The target was a DUF4143 domain-containing protein from Microbacterium, possibly just one domain of it: MTVANLRVVGFVVSELLKQQARSEHEYDLFHFRDRDGIEVDIVVELRDGSVLAFEVKAGSTVKSEHFRGLRFLRDRLGDRFLGGYVLNTASRGVAFGDRLGALPISALSEL

The starting design was a 63-residue minibinder: SERERRLYEAYLRARERLLNALREQAAAESEKYTPEQVEIMAKILGDILYAMYLYPLRELRAQ

The two are predicted to dock like this:
Amino acid sequence: MTVANLRVVGFVVSELLKQQARSEHEYDLFHFRDRDGIEVDIVVELRDGSVLAFEVKAGSTVKSEHFRGLRFLRDRLGDRFLGGYVLNTASRGVAFGDRLGALPISALSEL
Amino acid sequence: SERERRLYEAYLRARERLLNALREQAAAESEKYTPEQVEIMAKILGDILYAMYLYPLRELRAQ
Repeated sequence: MTVANLRVVGFVVSELLKQQARSEHEYDLFHFRDRDGIEVDIVVELRDGSVLAFEVKAGSTVKSEHFRGLRFLRDRLGDRFLGGYVLNTASRGVAFGDRLGALPISALSEL
Repeated sequence: SERERRLYEAYLRARERLLNALREQAAAESEKYTPEQVEIMAKILGDILYAMYLYPLRELRAQ
């Protein structure tokens, strides 16, 4: 099972919505896709209007193409964009330009 | 089961690494984030990781 699997991302979004409904409703949750095919797996809008965005990737190597959608949102949203992160299997976090980075998420890779 | 135990242990290791990485990044850019923002980032990332653990767990139990 890879973290890039669309079924996994869909399941994660569904579970986050359940948690949101059972908790303080501190944020809104979206999947972003525009008509040009730019897509971001998970977009979170906080109560203060700030936006976080996440992409889930299976590998440990950070590549510029992994940030395509995150850069689009950063540039479009300006100051509202708090940060965007590729969640991959690396052992530690890596910065990748202004308000962008990669963070480790390796549970599935160990199966 | 043994597979369920290994999955849970993998989840715990991933959670620790994720939270450490977040703490390191927040410290390096401390002027960009309020403590409240870091707390909600940790919650959201933790929930994502837990969901990623639940997905394969449900598949194991469905067998």

The binder laid two helices across a largely hydrophobic site. Its first helix followed the target's C-terminal stretch, from Leu103 to Leu111. Its second covered the target's strand residues Phe54, Tyr85 and Leu87, along with a helix bearing Val8, Phe11 and Val12. All structures and binding effects described here were computed, and none was measured. Every swap was made in the binder and judged against the current lead, initially the starting design.

The first variant had glutamate in place of Ala14, alanine in place of Leu22 and glutamine in place of Leu45. Ala14 had sat against the target's Ser106 and Ala107, and Leu45 against its Phe54, Leu87 and Leu103, while Leu22 had no stable partner. Against the target, the variant was predicted to perform far worse than the current lead. No reliable complex emerged, perhaps because polar groups had entered snug, nonpolar spaces.

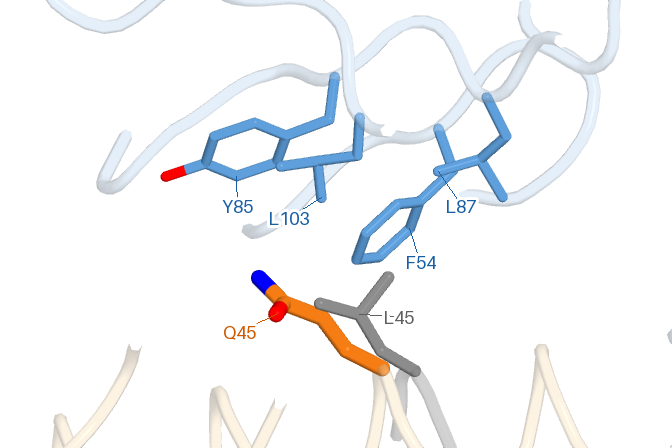
Glutamine (orange) in place of Leu45 (gray), with the target's Phe54, Tyr85, Leu87 and Leu103 in blue. Each close-up shows one of several predicted models, with close polar atoms joined by dashes; the discussion ignores those that don't recur across predictions.

Next came phenylalanine in place of Tyr8, which had no lasting contact with the target. Predicted affinity stayed about level with the current lead. The phenylalanine found no partner either, so the missing hydroxyl probably mattered little.

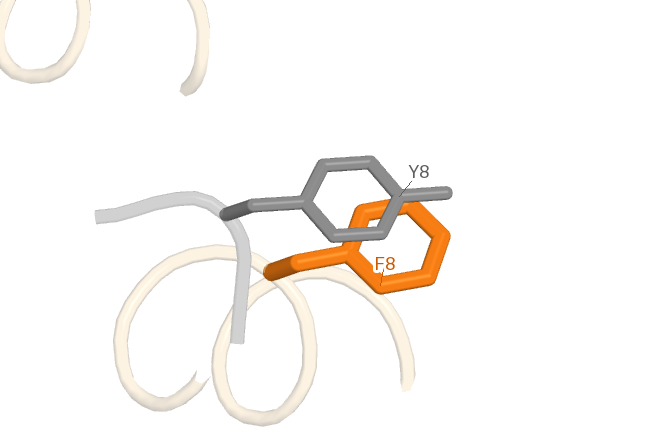
Phenylalanine in place of Tyr8, with no target residue near enough to draw.

Another variant put alanine in place of Tyr11, asparagine in place of Ile40 and leucine in place of Arg58. The old residues had, respectively, grazed the target's Ala107, met its Leu46 and leaned on its Phe11. The modelled interaction suffered greatly, leaving no dependable placement of the binder. Polar asparagine may have been a poor neighbor for the target's leucine, though the swaps could not be separated.

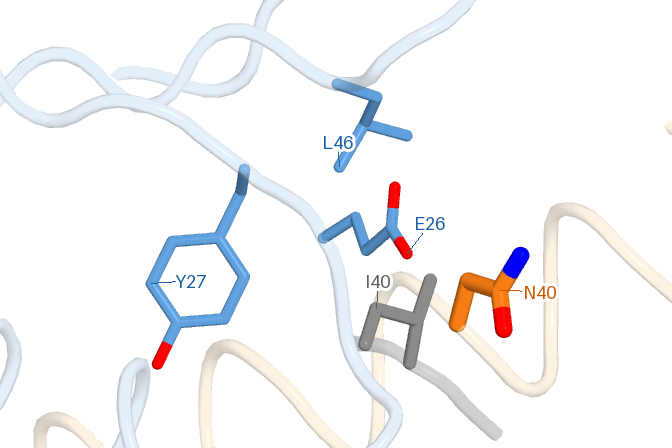
Asparagine in place of Ile40, near the target's Glu26, Tyr27 and Leu46.

Serine in place of Leu22 was then combined with glutamate in place of both Tyr33 and Leu49. Leu22 had no regular partner, Tyr33 had touched the target's Leu82 and hydrogen-bonded to its Tyr85, and Leu49 had met its Ile105. Computed performance was far worse than the current lead's, and the binding arrangement was uncertain. Carboxylates are costly to strip of water, which could have counted against either glutamate.

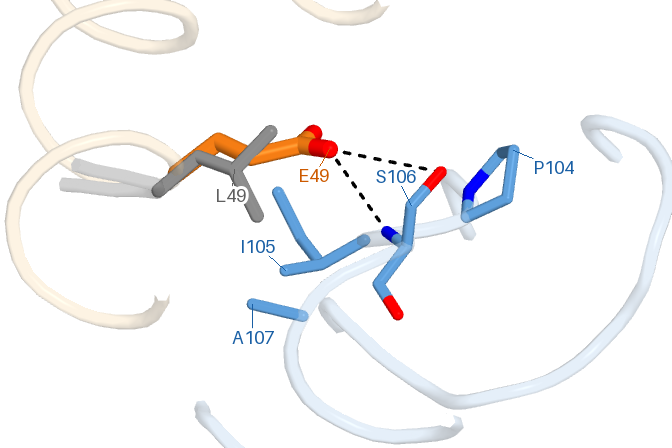
Glutamate in place of Leu49, beside the target's Pro104, Ile105, Ser106 and Ala107.

The following variant had phenylalanine in place of Leu18, serine in place of Tyr55 and phenylalanine in place of Arg58. Leu18 had touched the target's Leu103, Tyr55 its Arg7, Val8 and Phe11, and Arg58 that same Phe11. Predicted affinity sank far below the current lead, with no trustworthy complex. Losing the broad tyrosine ring or crowding position 18 might have been responsible.

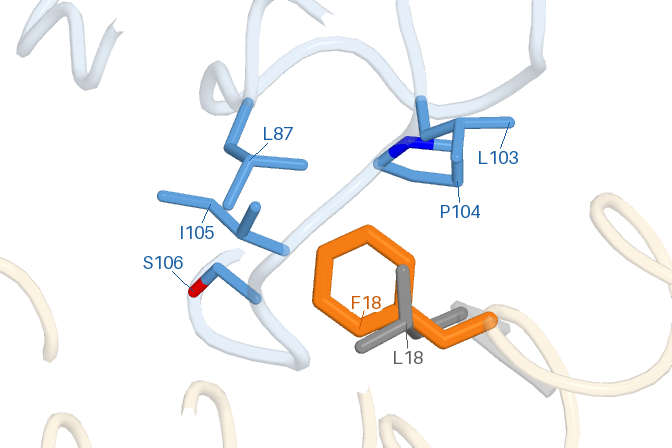
Phenylalanine in place of Leu18, near the target's Leu87, Leu103, Pro104 and Ile105.

Tryptophan in place of Tyr55 was tried alone, at the contact with the target's Arg7, Val8 and Phe11. The predicted interaction was essentially unaffected. Tryptophan kept the same partners while a few contacts changed elsewhere, suggesting that either large ring could cover this patch.

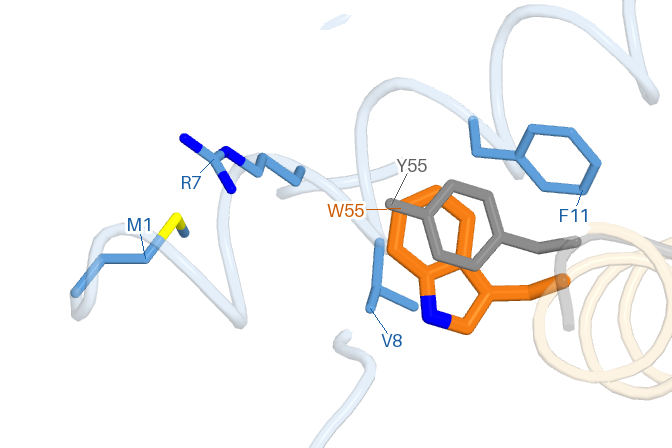
Tryptophan in place of Tyr55, with the target's Met1, Arg7, Val8 and Phe11.

The next variant had serine in place of Ala21, aspartate in place of Glu24 and valine in place of Ile40. Ala21 had touched the target's Pro104 and Ile40 its Leu46, whereas Glu24 had no consistent partner. This combination was predicted to perform better than the current lead. Neither the serine nor the aspartate held a contact, but Val40 reached the target's His25 and Tyr27 as well as Leu46. The smaller side chain may have allowed closer seating, although its contribution was not isolated. All three swaps were carried forward in the new lead.

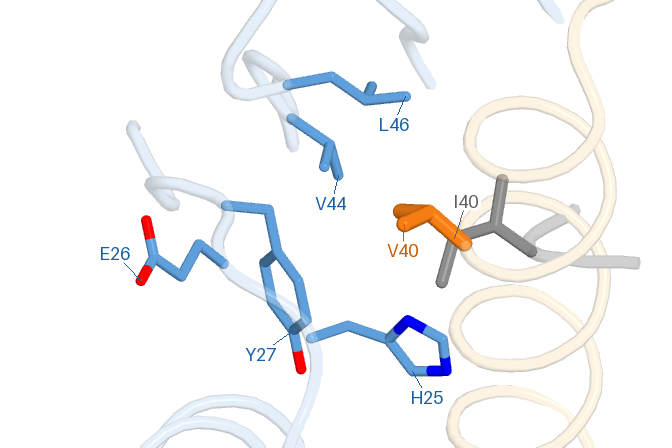
Valine in place of Ile40, among the target's His25, Glu26, Tyr27, Val44 and Leu46.

Onto that design went asparagine in place of Lys43 and phenylalanine in place of both Met52 and Leu54. Lys43 had touched the target's Ser23 and hydrogen-bonded to its Tyr27, Met52 had met its Val8 and Val56, and Leu54 its Phe11. Computed affinity fell below the current lead. The binder shifted, and Phe52 added the target's Val12 and Ile105, while Asn43 and Phe54 of the binder lost touch. A rigid ring at position 52 may have gained contacts at its neighbors' expense.

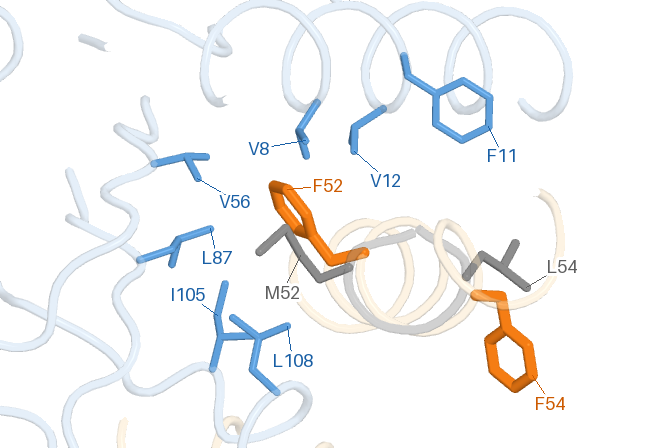
Phenylalanine in place of Met52 and Leu54, near the target's Val8, Phe11, Val12, Val56 and Ile105.

Isoleucine was then put in place of Val40, Leu49 and Met52. Val40 had touched the target's His25, Tyr27 and Leu46, Leu49 its Ile105, and Met52 its Val8 and Val56. The modelled interaction suffered. Ile40 lacked the contact with the target's Tyr27, Ile49 kept its partner, and Ile52 moved to the target's Ile105 and Leu108. All remained hydrophobic, so shape was the likelier problem.

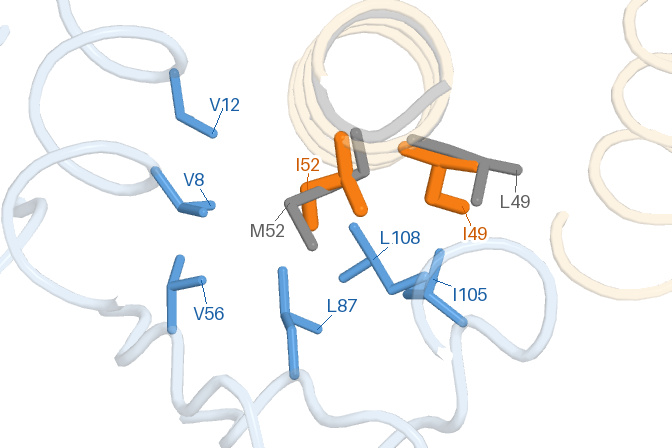
Isoleucine in place of Met52 and Leu49, near the target's Val8, Val56, Ile105 and Leu108.

A single swap put valine in place of Leu7, which had rested against the target's Ala107 and Leu111. Predicted performance was worse than the current lead's. Valine reached only Leu111, and its shorter length and weaker preference for helices were plausible causes.

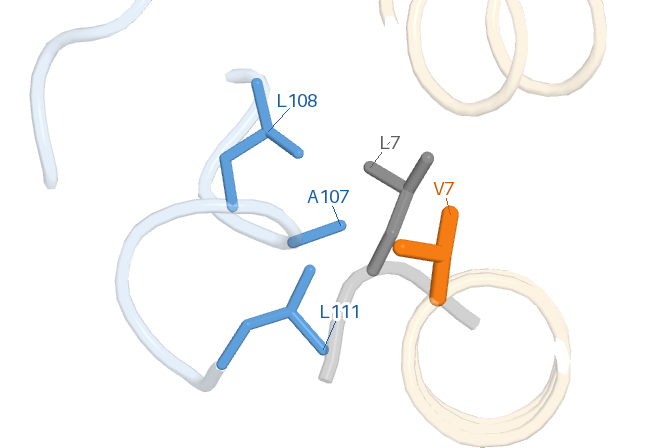
Valine in place of Leu7, beside the target's Ala107, Leu108 and Leu111.

Valine in place of Leu7 returned with tyrosine in place of Arg6 and asparagine in place of Leu49. Arg6 had no lasting partner, Leu7 had met the target's Ala107 and Leu111, and Leu49 its Ile105. Expected affinity dropped far below the current lead. Val7 lost contact, Tyr6 just brushed the target's Glu110, and Asn49 only skimmed its Ile105, Ser106 and Ala107. The loss exceeded that from valine alone, possibly because an amide replaced leucine's hydrophobic packing.

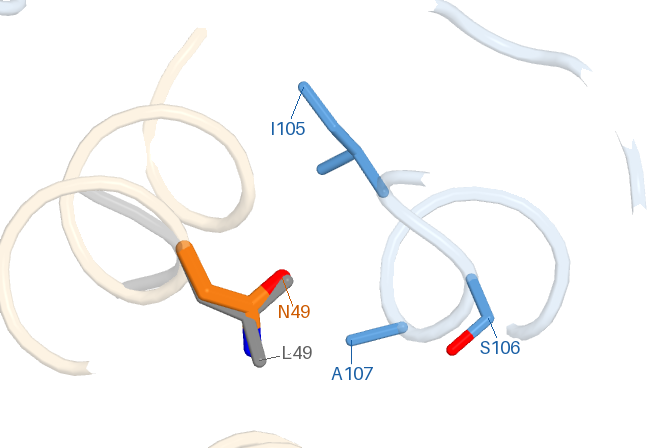
Asparagine in place of Leu49, beside the target's Ile105, Ser106 and Ala107.

Tryptophan in place of Arg13 was combined with leucine in place of both Glu39 and Lys43. Arg13 had formed a salt bridge with the target's Glu110, Glu39 had touched its His25, and Lys43 its Ser23 and Tyr27. The predicted interaction suffered severely, and no convincing complex formed. These greasy replacements may have been ill suited to the site's polar rim.

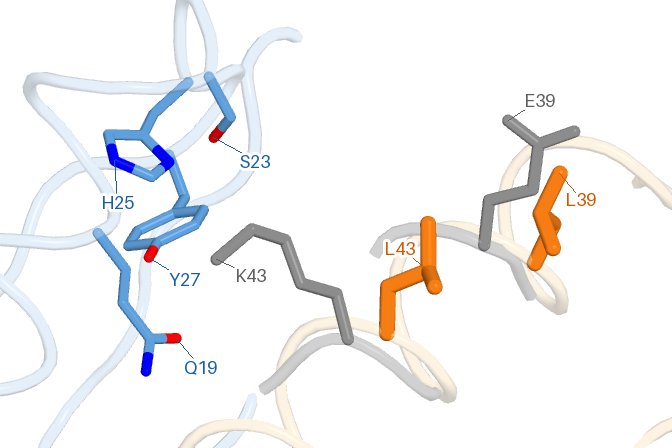
Leucine in place of Lys43 and Glu39, near the target's Gln19, Ser23, His25 and Tyr27.

Another variant had only glutamate in place of Arg58, a neighbor of the target's Phe11. It was predicted to perform on par with the current lead. The contact survived the charge reversal, suggesting that the side chain's hydrocarbon stem mattered more than its tip.

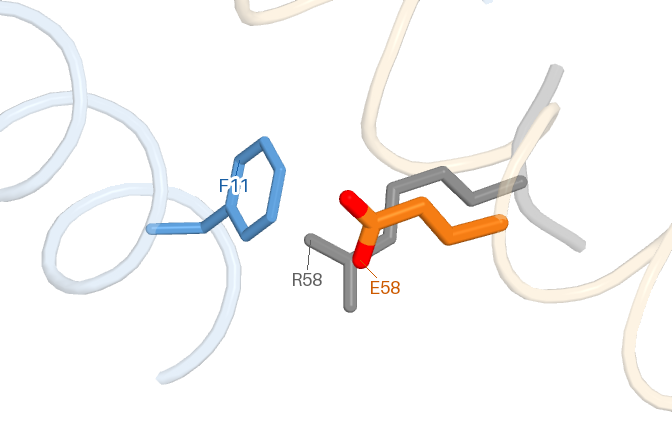
Glutamate in place of Arg58, beside the target's Phe11.

Next, arginine went in place of both Ala10 and Met52, with isoleucine in place of Leu49. Ala10 had touched the target's Glu110, Met52 its Val8 and Val56, and Leu49 its Ile105. Computed affinity sank far below the current lead, and the binder found no reliable position. A bulky charge among the target's valines was a likely contributor.

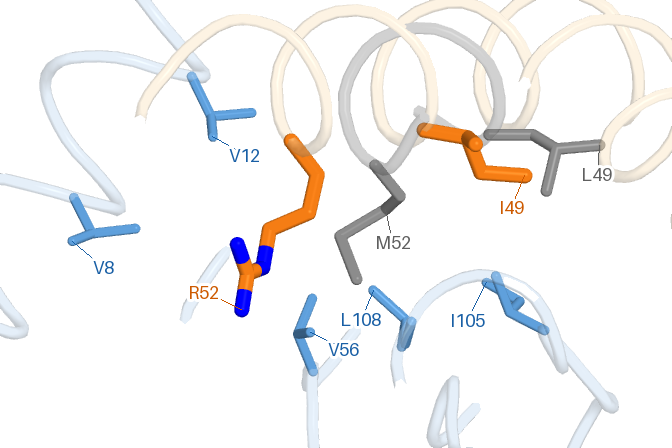
Arginine in place of Met52 and isoleucine in place of Leu49, near the target's Val8, Val12, Val56 and Ile105.

Valine in place of Arg58 again altered the residue next to the target's Phe11. The modelled interaction suffered. That contact persisted, so the contacts did not explain the loss. Valine, branched close to the backbone, may have suited the helix less well than arginine or glutamate.

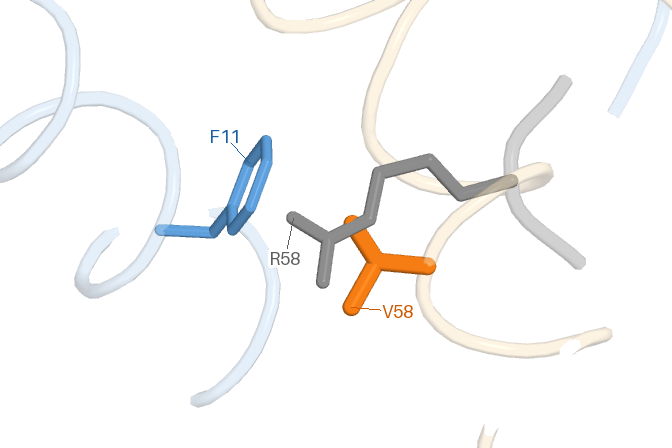
Valine in place of Arg58, beside the target's Phe11.

A further variant had isoleucine in place of Val40, leucine in place of Met52 and alanine in place of Pro56. Val40 had met the target's His25, Tyr27 and Leu46, Met52 its Val8 and Val56, and Pro56 its Leu108. Predicted performance was worse than the current lead's. Ile40 retained only the target's Leu46, Leu52 turned to its Val12 and Ile105, and Ala56 to its Leu111. Together, these modest changes of shape seemed to loosen the second helix's fit.

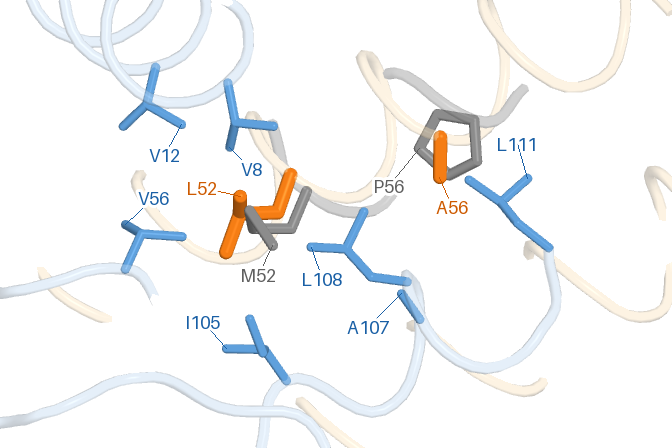
Leucine in place of Met52 and alanine in place of Pro56, near the target's Val8, Val12, Val56, Leu108 and Leu111.

Phenylalanine was then tried in place of Leu22, which had no persistent contact with the target. Predicted affinity rose far above the current lead. The ring settled against the target's Tyr85 and Leu103, apparently covering hydrophobic surface that leucine had not reached. The binder also shifted: its Leu18 met the target's Leu103 and its Ser21 hydrogen-bonded to the backbone of the target's Gly93, while its Gln37 lost its contacts. This variant became the current lead.

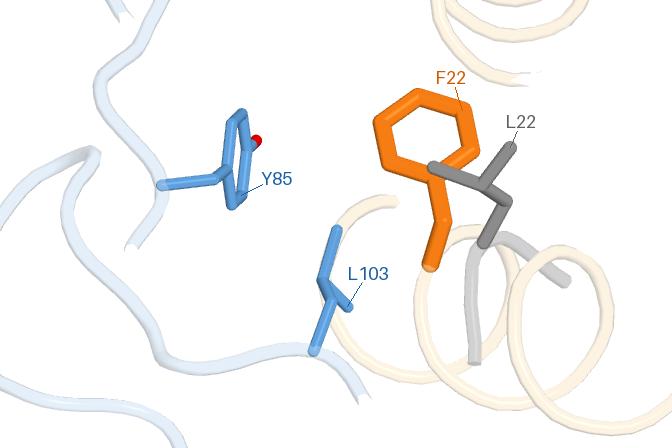
Phenylalanine in place of Leu22, beside the target's Tyr85 and Leu103, with the old binder laid onto the new pose.

That design received phenylalanine in place of Leu7, serine in place of Arg17 and asparagine in place of Lys43. Leu7 had touched the target's Leu111, Arg17 had hydrogen-bonded to its Ser106, and Lys43 had formed a salt bridge with its Glu26. The computed interaction was about unchanged, and the swaps were not kept. Phe7 held the same partner, Ser17 only grazed the target's Ser91 and Pro104, and Asn43 made no lasting contact. The lost polar links were perhaps worth little, or were offset by the larger ring.

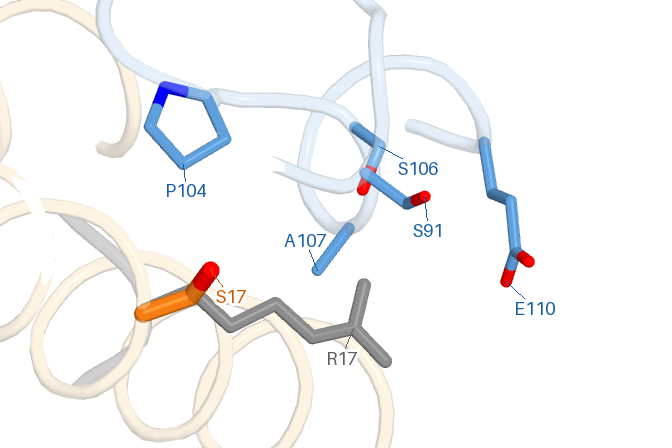
Serine in place of Arg17, near the target's Ser91, Pro104, Ser106, Ala107 and Glu110.

The best design overall carried Ser21, Phe22, Asp24 and Val40, and was predicted to bind far better than the start, with a confidently modelled interface: SERERRLYEAYLRARERLLNSFRDQAAAESEKYTPEQVEVMAKILGDILYAMYLYPLRELRAQ

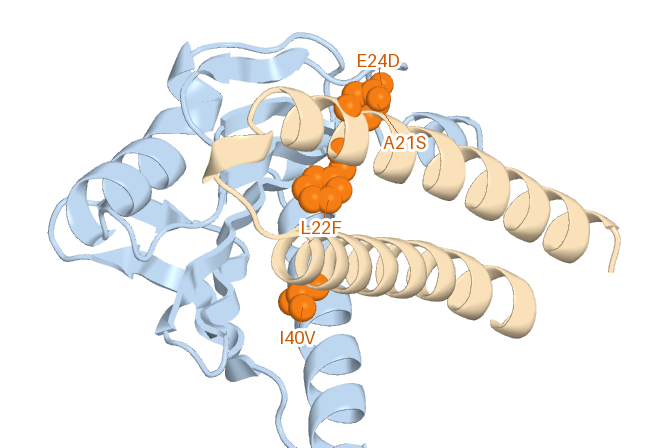
The final complex, with the target pale blue, the binder pale orange and side chains differing from the start as orange spheres.

The predictions favored a binder that covered this target's hydrophobic surface with well-fitted side chains. The clearest gain was phenylalanine at position 22, against the target's Tyr85 and Leu103. The binder's Met41, Ile44, Leu45 and Ile48 formed the central contact, covering the target's Phe54 and its neighbors. Results from combined swaps also favored compact valine at 40, leucine at 49, flexible methionine at 52, and tyrosine or tryptophan at 55, the last supported by a single swap. Position 7 preferred leucine to valine and tolerated phenylalanine in combination, while position 58 accepted a long side chain of either charge.

The predictions argued against valine at 7 or 58 and, less directly because other swaps came along, against polar or charged groups at 45, 49 and 52. Some polar contacts at the rim appeared negotiable, but trading several charged rim residues for hydrophobic ones at once was strongly disfavored.